The target is a peptidyl-prolyl cis-trans isomerase from Pseudomonadota, a type of enzyme that speeds rotation about the peptide bond preceding proline. Its binding site here was a pocket lined with aromatic residues and bordered by charged side chains and loops.

Target sequence: MKTSTALALLLSTACALPLAAQAEVLPSGVNIDHLKVGTGAQPTADSTVKVHYRGTLADGKEFDSSYKRGEPISFPLKGVIPCWTEGVQKMKVGGKAKLVCPPATAYGSRGAGGVIPPDATLTFEIELLDVTAR

Starting minibinder, 70 residues: QLTLRQKVQKFLSFLILSGGKMSDEEYKALFRKTAGDGNTDVYEEFIRLYKAGDYEKLEKAAEEFVEKNQ

Here is the predicted structure of the unmutated complex.
Amino acid sequence: MKTSTALALLLSTACALPLAAQAEVLPSGVNIDHLKVGTGAQPTADSTVKVHYRGTLADGKEFDSSYKRGEPISFPLKGVIPCWTEGVQKMKVGGKAKLVCPPATAYGSRGAGGVIPPDATLTFEIELLDVTAR
Amino acid sequence: QLTLRQKVQKFLSFLILSGGKMSDEEYKALFRKTAGDGNTDVYEEFIRLYKAGDYEKLEKAAEEFVEKNQ
């Protein structure tokens, strides 16, 4: 007489997320798609950042670009629209990201004159070139 | 080197993206680099138009300044 006792194997299911996933959504609703992950310094809210950027409306119309001027621009992060303040802190120098800014994190129901209409969702492609701390 | 037009456009981009949140001294210092010390009246007009939300008038005033001084 043989009685086989089968030990029940506990299988732990690891949640295997793809390592190539580079998108995140912030609590404010800002979407970040990391097109290139940087290897340098990461800014904080008190940092000044030097960037190249392109801004587009929902219909794809470009409303501003530092690339057209051939010269980057520097901003203190606490002094820009909330979308940038929150989103650029997720980047590292050498990185490039696409930020999708809900109106509440950009120019809201007022817009910005003849450039940005009311309630516009904005898309920015941002290259983070340098960070200096304050 | 940026042209005067490009420098003025860079100033307006900075003003718009910062949402007017920088100090008057910070904006004024940037404008002096853009347009020189002798243009305080032009700076004050740009800031007044921006704060009033008169962005079409702001762009027109900026274009008039560039054409006059280029």

The binder's first helix lay across this site, with L17 against target Y53, F75, W84 and F124. Binder K10 and S13 met a polar rim formed by target D64, R69 and E71, while binder Y55, in helix 4, rested on a target loop at A112 and G113. All structures and binding effects described here were computed rather than measured, so experiments could disagree.

## Step 1: I16L

The substitution I16L, in helix 1, was predicted to stabilize the complex greatly. Isoleucine had packed against target Y107 and hydrogen-bonded to it through the binder backbone. Leucine kept both interactions and also reached target F63. It branches farther from the backbone, which probably let it fit better against the two rings. This variant became the working design.

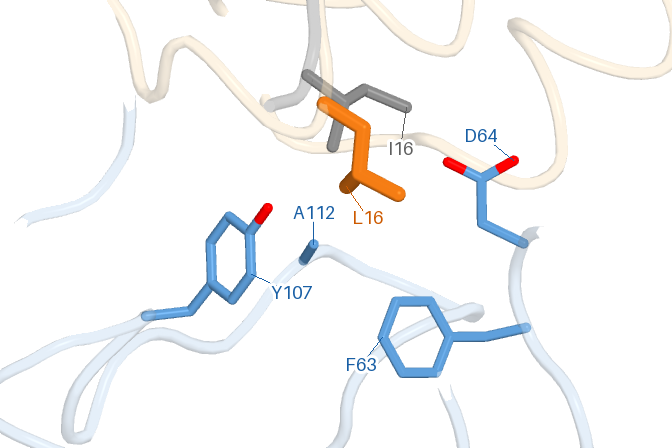
I16L near target F63 and Y107, with the old side chain in gray, the new one in orange and target residues in blue. Here and below, any dashes link polar atoms that lie close in one sampled model; a bond that most other predictions lack is treated as absent in the text.

## Step 2: L17G and M22F

With L17G and M22F, predicted binding was sharply reduced, and the pair was discarded. Binder L17 had occupied the aromatic pocket and made a backbone hydrogen bond with target I81, while loop residue M22 had leaned on target P76. The variant could not be placed reliably. Glycine would leave the pocket empty and weaken the helix, making it the likelier cause, though it was not tested alone.

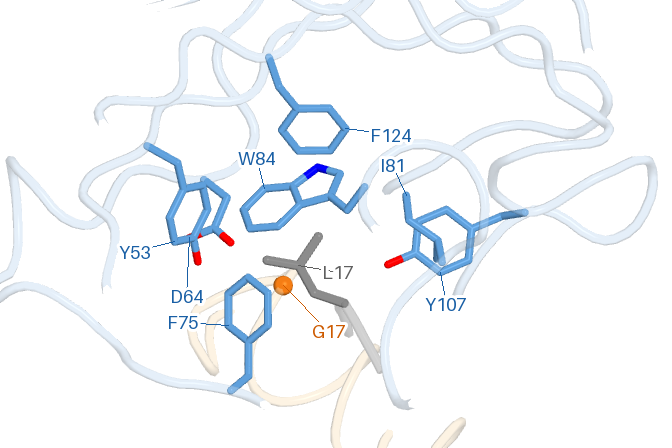
L17G among target Y53, F75, I81, W84 and F124.

## Step 3: L2I, Q6S, F14L and L17D

Together, L2I, Q6S, F14L and L17D were predicted to destabilize the complex severely and were not kept. In the working design, L2 touched target E71, Q6 bonded to the backbone of target R69, and F14 covered target I73 and F75. No trustworthy arrangement emerged for the variant. Burying aspartate's charge in the hydrophobic pocket was a plausible problem, but the other substitutions may have contributed.

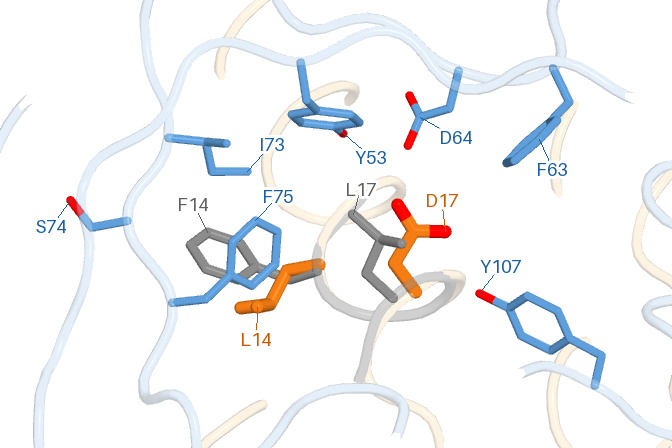
L17D and F14L, overlaid on the earlier design's pose, near target Y53, I73 and F75.

## Step 4: Q6E, S13N, F14R and S18A

Four helix 1 substitutions, Q6E, S13N, F14R and S18A, greatly reduced predicted binding and were dropped. Binder S13 had hydrogen-bonded to target Y53, D64 and R69, whereas S18 had only grazed the target loop around V80. Asparagine may have been too large for the serine's niche, and arginine ill suited to the nonpolar patch under F14. With the variant's position uncertain, neither idea could be checked.

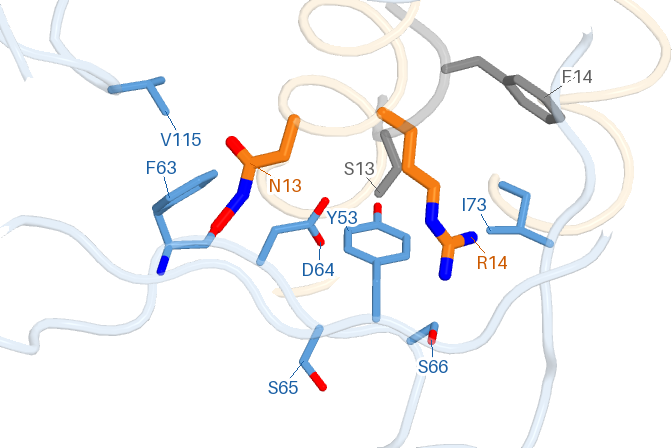
S13N and F14R beside target Y53, D64 and I73.

## Step 5: E44K

E44K left predicted binding essentially unchanged. This helix 3 position made no lasting target contact with either side chain, which probably explains why reversing its charge mattered so little. Binder L17 picked up packing against target I81 without evident benefit, and the working design kept E44.

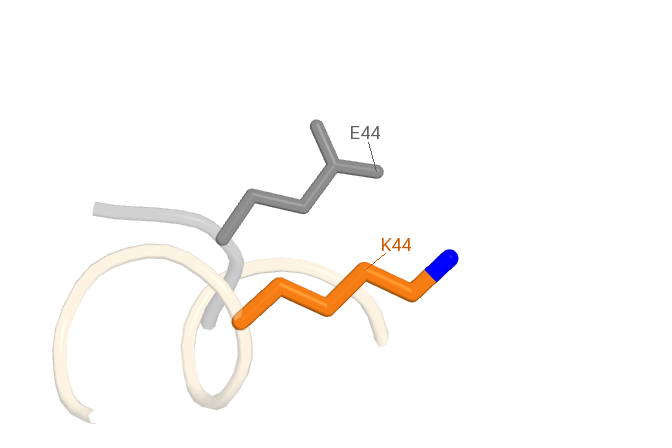
E44K, with no target residue near enough to draw.

## Step 6: L30Q and T34I

Predicted binding improved with L30Q and T34I, both in helix 2. Neither original residue had consistently touched the target, and afterward Q30 merely brushed target S74. Elsewhere, binder K10 gained a hydrogen bond to the backbone of target P72, and binder F14 gained contact with target P76. The effect may therefore have been indirect, through the seating of helix 1. Both substitutions were carried forward.

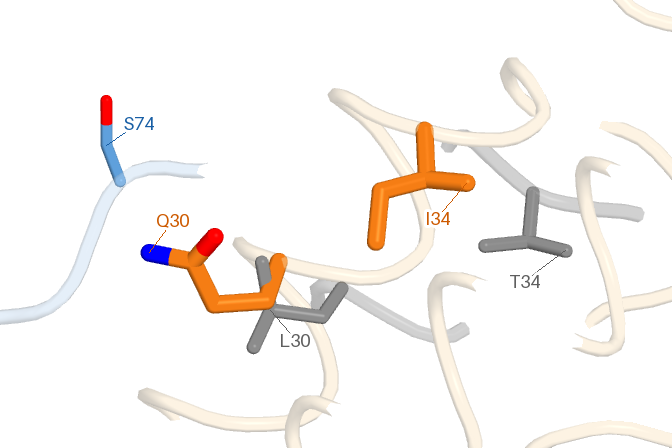
L30Q and T34I, shown with target S74.

## Step 7: K21F

K21F, in the loop after helix 1, was predicted to destabilize the complex. Lysine had lain against target G79 and hydrogen-bonded to the backbone of target V80. Phenylalanine packed against V80 but lost both earlier interactions. This edge of the site seemed to suit a flexible, positively charged side chain better than a rigid ring, and K21 stayed.

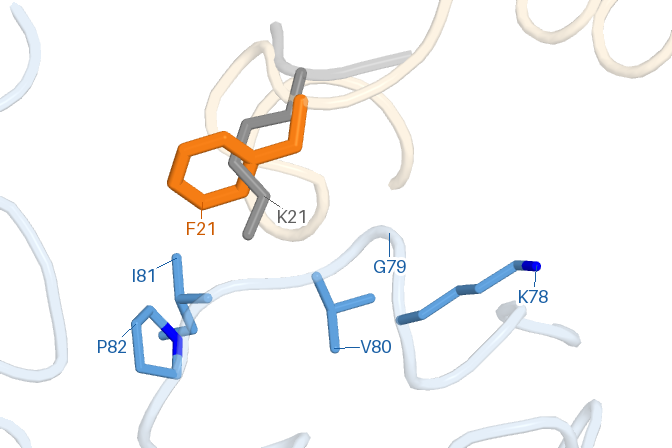
K21F next to target G79, V80 and I81.

## Step 8: L16R, S18A and E59Y

The combination of L16R, S18A and E59Y reduced predicted binding and was set aside. Binder R16 formed a salt bridge with target D64 and touched target V115, but gave up leucine's packing on target F63 and Y107. Binder L17 also lost target Y53.

Position 18 remained marginal, while Y59 packed on target V115, which glutamate had only skimmed, and bonded to the backbone of target G113. The new interactions apparently did not repay the loss of packing against the aromatic rings.

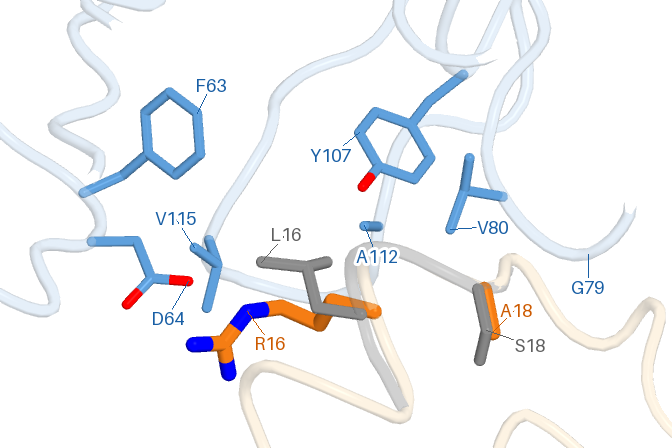
L16R and S18A with target F63, D64, V80, Y107 and V115.

## Step 9: F14I, K21R and G38A

After F14I, K21R and G38A, predicted binding was about the same, so the working design stood. The smaller I14 held target I73 but lost F75 and P76. Binder R21 gave up the hydrogen bond to target V80 and instead lay along target G79, I81 and P82, while position 38 stayed out of the interface. Gains and losses may have cancelled, or each substitution may simply have been tolerated.

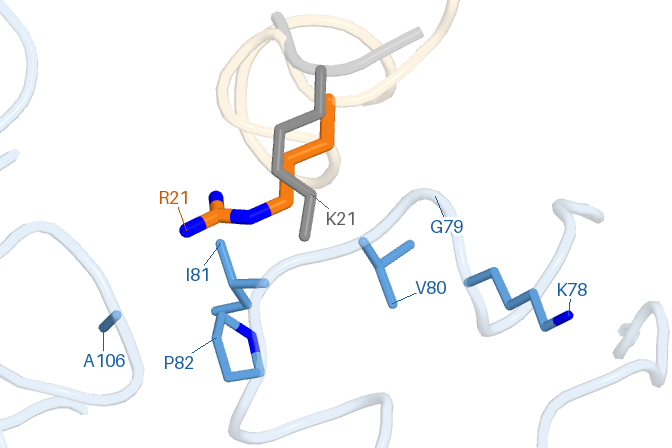
K21R alongside target G79, V80, I81 and P82.

## Step 10: L16F and Y55N

Pairing L16F with Y55N was predicted to destabilize the complex, and neither was retained. Binder F16 preserved the backbone hydrogen bond to target Y107 but no longer packed on that residue or on target F63, suggesting that shape mattered here as well as hydrophobicity. The shorter N55 kept target G113 and lost A112. Either loss could have accounted for the result.

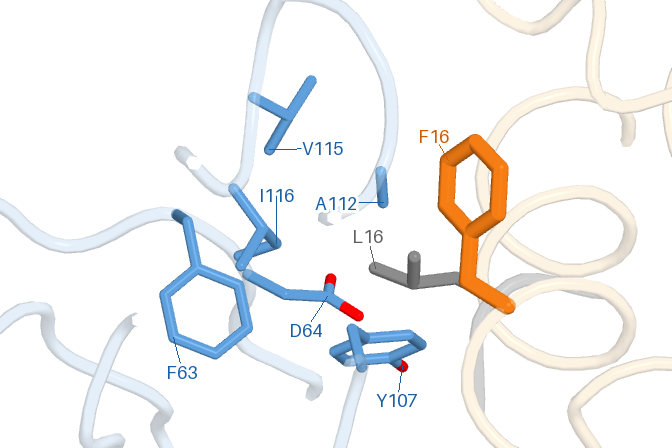
L16F near target F63, Y107 and V115.

## Step 11: L2I, F14Y and E26A

Predicted binding was reduced by L2I, F14Y and E26A, and the set was rejected. Binder Y14 still covered target I73 and F75 but not P76. Position 2 kept its contact with target E71, against which binder K10 now also packed, and A26 lost a glancing contact with target R134. These small shifts did not clearly explain the outcome, since position 14 had lost more in step 9 with no net penalty.

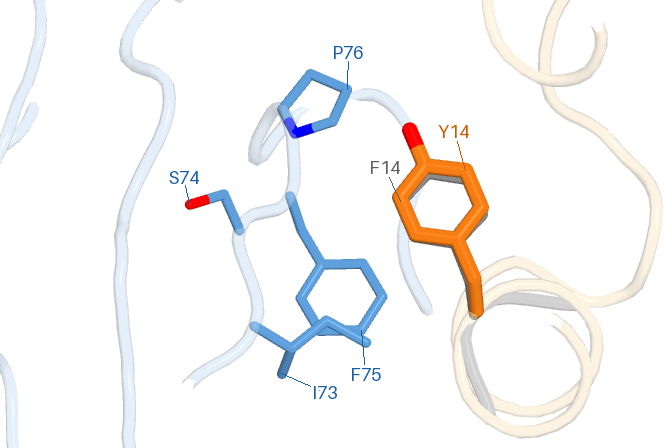
F14Y with target I73, F75 and P76.

## Step 12: S13G, K21V and E26A

S13G, K21V and E26A brought a large reduction in predicted binding and were not adopted. Without serine's hydroxyl, position 13 lost its hydrogen bonds to target D64 and R69. Valine made none of lysine's contacts with target G79 and V80, and binder M22 also lost G79. Removing polar anchors on both sides of the pocket was the likely cause, perhaps compounded by glycine loosening the helix.

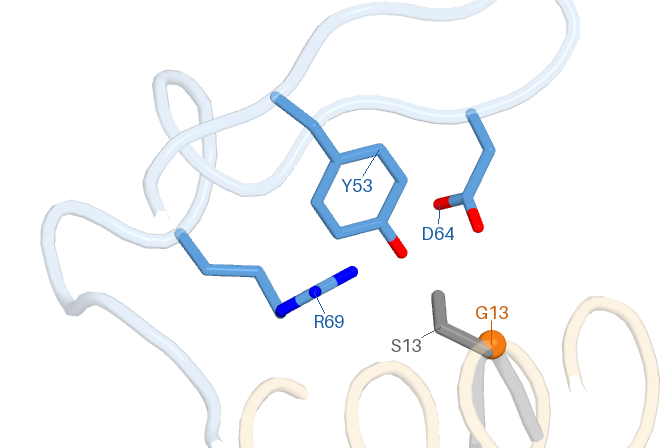
S13G beside target Y53, D64 and R69.

## Step 13: G19L, M22L and K51R

G19L, M22L and K51R were predicted to stabilize the complex, and all three entered the working design. Where glycine had offered no steady contact, loop residue L19 packed against target I81 and Y107. Binder L22 retained target P76 but not G79, and position 51 remained outside the interface.

In addition, binder L16 reached target V115, L17 packed on target I81, and binder E56 formed a backbone-to-backbone hydrogen bond with target G113. Extending the hydrophobic cluster through L19 was the most direct explanation, although no variant isolated it.

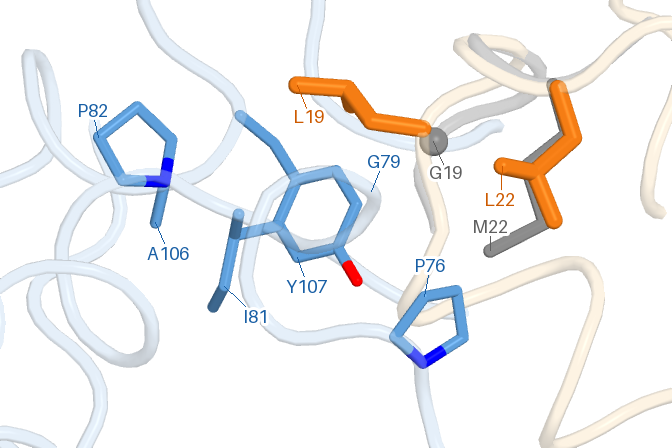
M22L and G19L with target P76, G79, I81 and Y107.

## Step 14: L2Q, S13N and F14A

Introducing L2Q, S13N and F14A strongly reduced predicted binding, leaving the working design as it was. The original residues had supplied packing on target E71, hydrogen bonds to target D64 and R69, and cover for target I73, F75 and P76. No dependable binding geometry was found afterward. Alanine would leave much of that nonpolar patch bare, and asparagine may have fitted poorly, but their effects could not be separated.

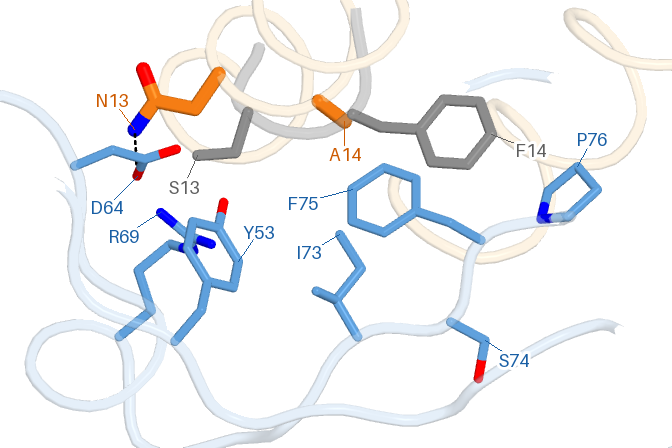
S13N and F14A near target D64, R69, I73 and F75.

## Step 15: A29E, A35V, Y55W and E56D

With A29E, A35V, Y55W and E56D, predicted binding improved, and all four were kept. Positions 29 and 35, in helix 2, had no persistent target contact before or after. In helix 4, the larger ring of W55 held target A112 and added V115. Binder D56 exchanged the backbone bond with target G113 for packing there and a hydrogen bond to the backbone of target G114. A closer fit to this loop probably outweighed binder L16's loss of target V115.

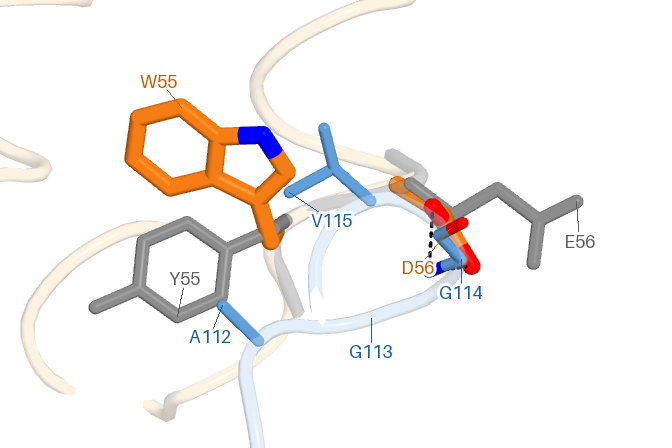
Y55W and E56D with target A112, G113, G114 and V115.

## Step 16: K10R, S13A, L16I and L22H

The set K10R, S13A, L16I and L22H was predicted to destabilize the complex greatly and was discarded. Binder K10 had packed on target R69 and I73, paired with target E71 and bonded to the backbone of target P72, while L22 had rested on target P76. The variant's placement was too uncertain to read contacts from. Still, alanine lacks serine's hydroxyl and L16I reversed step 1, so both plausibly contributed.

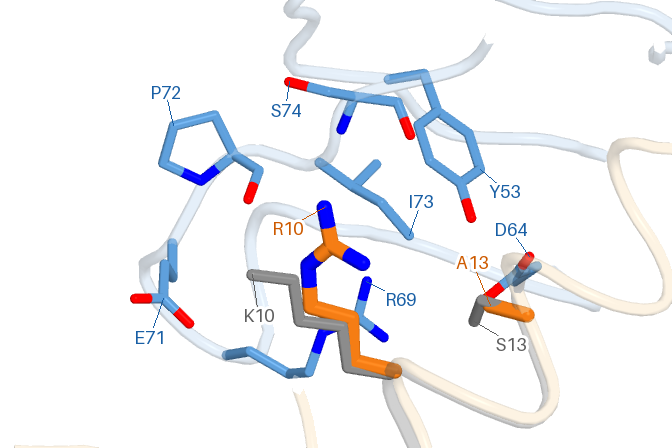
K10R and S13A, superimposed on the earlier design's pose, near target D64, R69, E71 and I73.

## Step 17: L2H, K10H, L16V and D56S

Predicted binding fell steeply with L2H, K10H, L16V and D56S, and none was carried forward. Binder H10 kept only target I73, losing the E71 salt bridge, as might be expected of a shorter, mostly neutral side chain. Like isoleucine earlier, V16 missed target F63. Binder S56 let go of the target loop, W55 shifted from target V115 to G113, and L17 lost packing on target I81. A new hydrogen bond from H2 to the backbone of target R69 evidently could not offset such widespread losses.

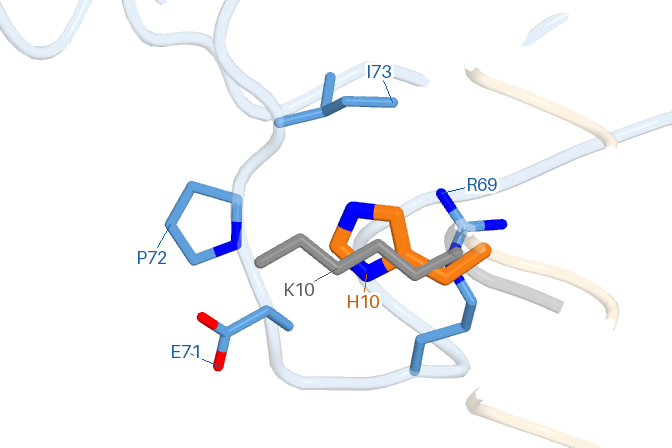
K10H beside target R69, E71, P72 and I73.

## Step 18: L16K

On its own, L16K was predicted to destabilize the complex severely, so leucine stayed. Lysine maintained both interactions with target Y107 but lost target F63. Binder D56 also lost its hold on target G113 and G114, although L22 gained target G79. A charge beside the aromatic wall probably fitted badly and disturbed the neighboring loop contacts.

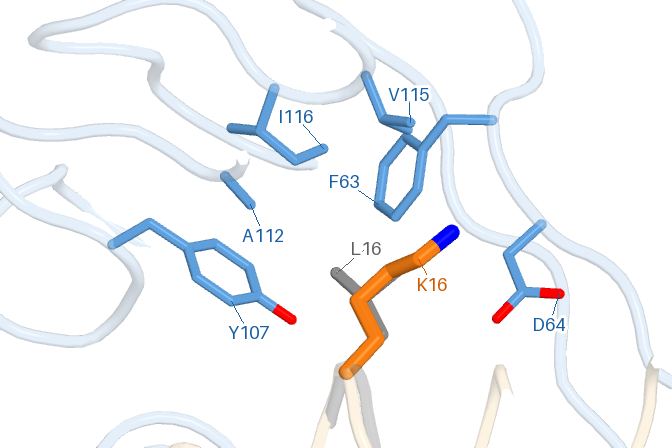
L16K near target F63, D64, Y107 and V115.

## The resulting design

The best design was the one from step 15, carrying I16L, G19L, M22L, A29E, L30Q, T34I, A35V, K51R, Y55W and E56D. Its predicted binding was greatly improved over the start, and its interface was modelled with confidence.

Final sequence: QLTLRQKVQKFLSFLLLSLGKLSDEEYKEQFRKIVGDGNTDVYEEFIRLYRAGDWDKLEKAAEEFVEKNQ

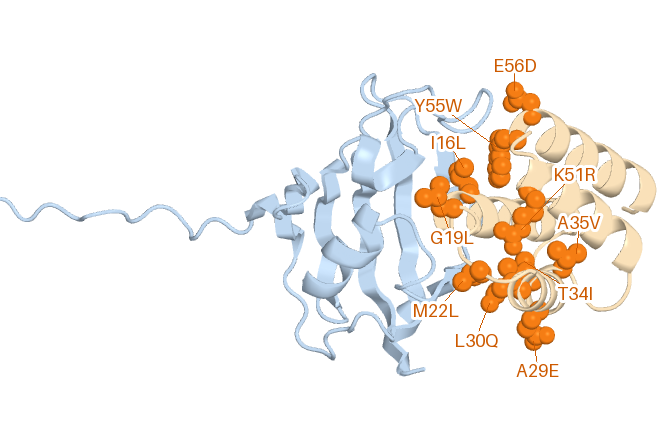
The whole final complex, with the target in pale blue, the binder in pale orange and side chains that differ from the start as orange spheres.

## What this target wants

The predictions favored a helix that placed L17 in the aromatic pocket and L16 against target F63 and Y107. Position 16 gave the clearest evidence: leucine outperformed isoleucine and lysine in single substitutions, and no alternative was seen to pack on F63. Glycine and aspartate at 17 looked worth avoiding, though both came with other changes. Binder F14, L19 and L22 extended the nonpolar surface, with isoleucine tolerated at 14 in one combination.

Around that core, the predictions favored a small hydroxyl side chain at 13 for target D64 and R69, lysine at 10 for target E71, and a long, positive side chain rather than an aromatic one at 21. On helix 4, W55 and D56 were favored as part of a group, supplying a broad ring and a hydrogen bond to the target loop from A112 to V115. Variants that put charge into the hydrophobic center or stripped away the flanking hydrogen bonds were predicted to bind less well, even when they gained contacts elsewhere.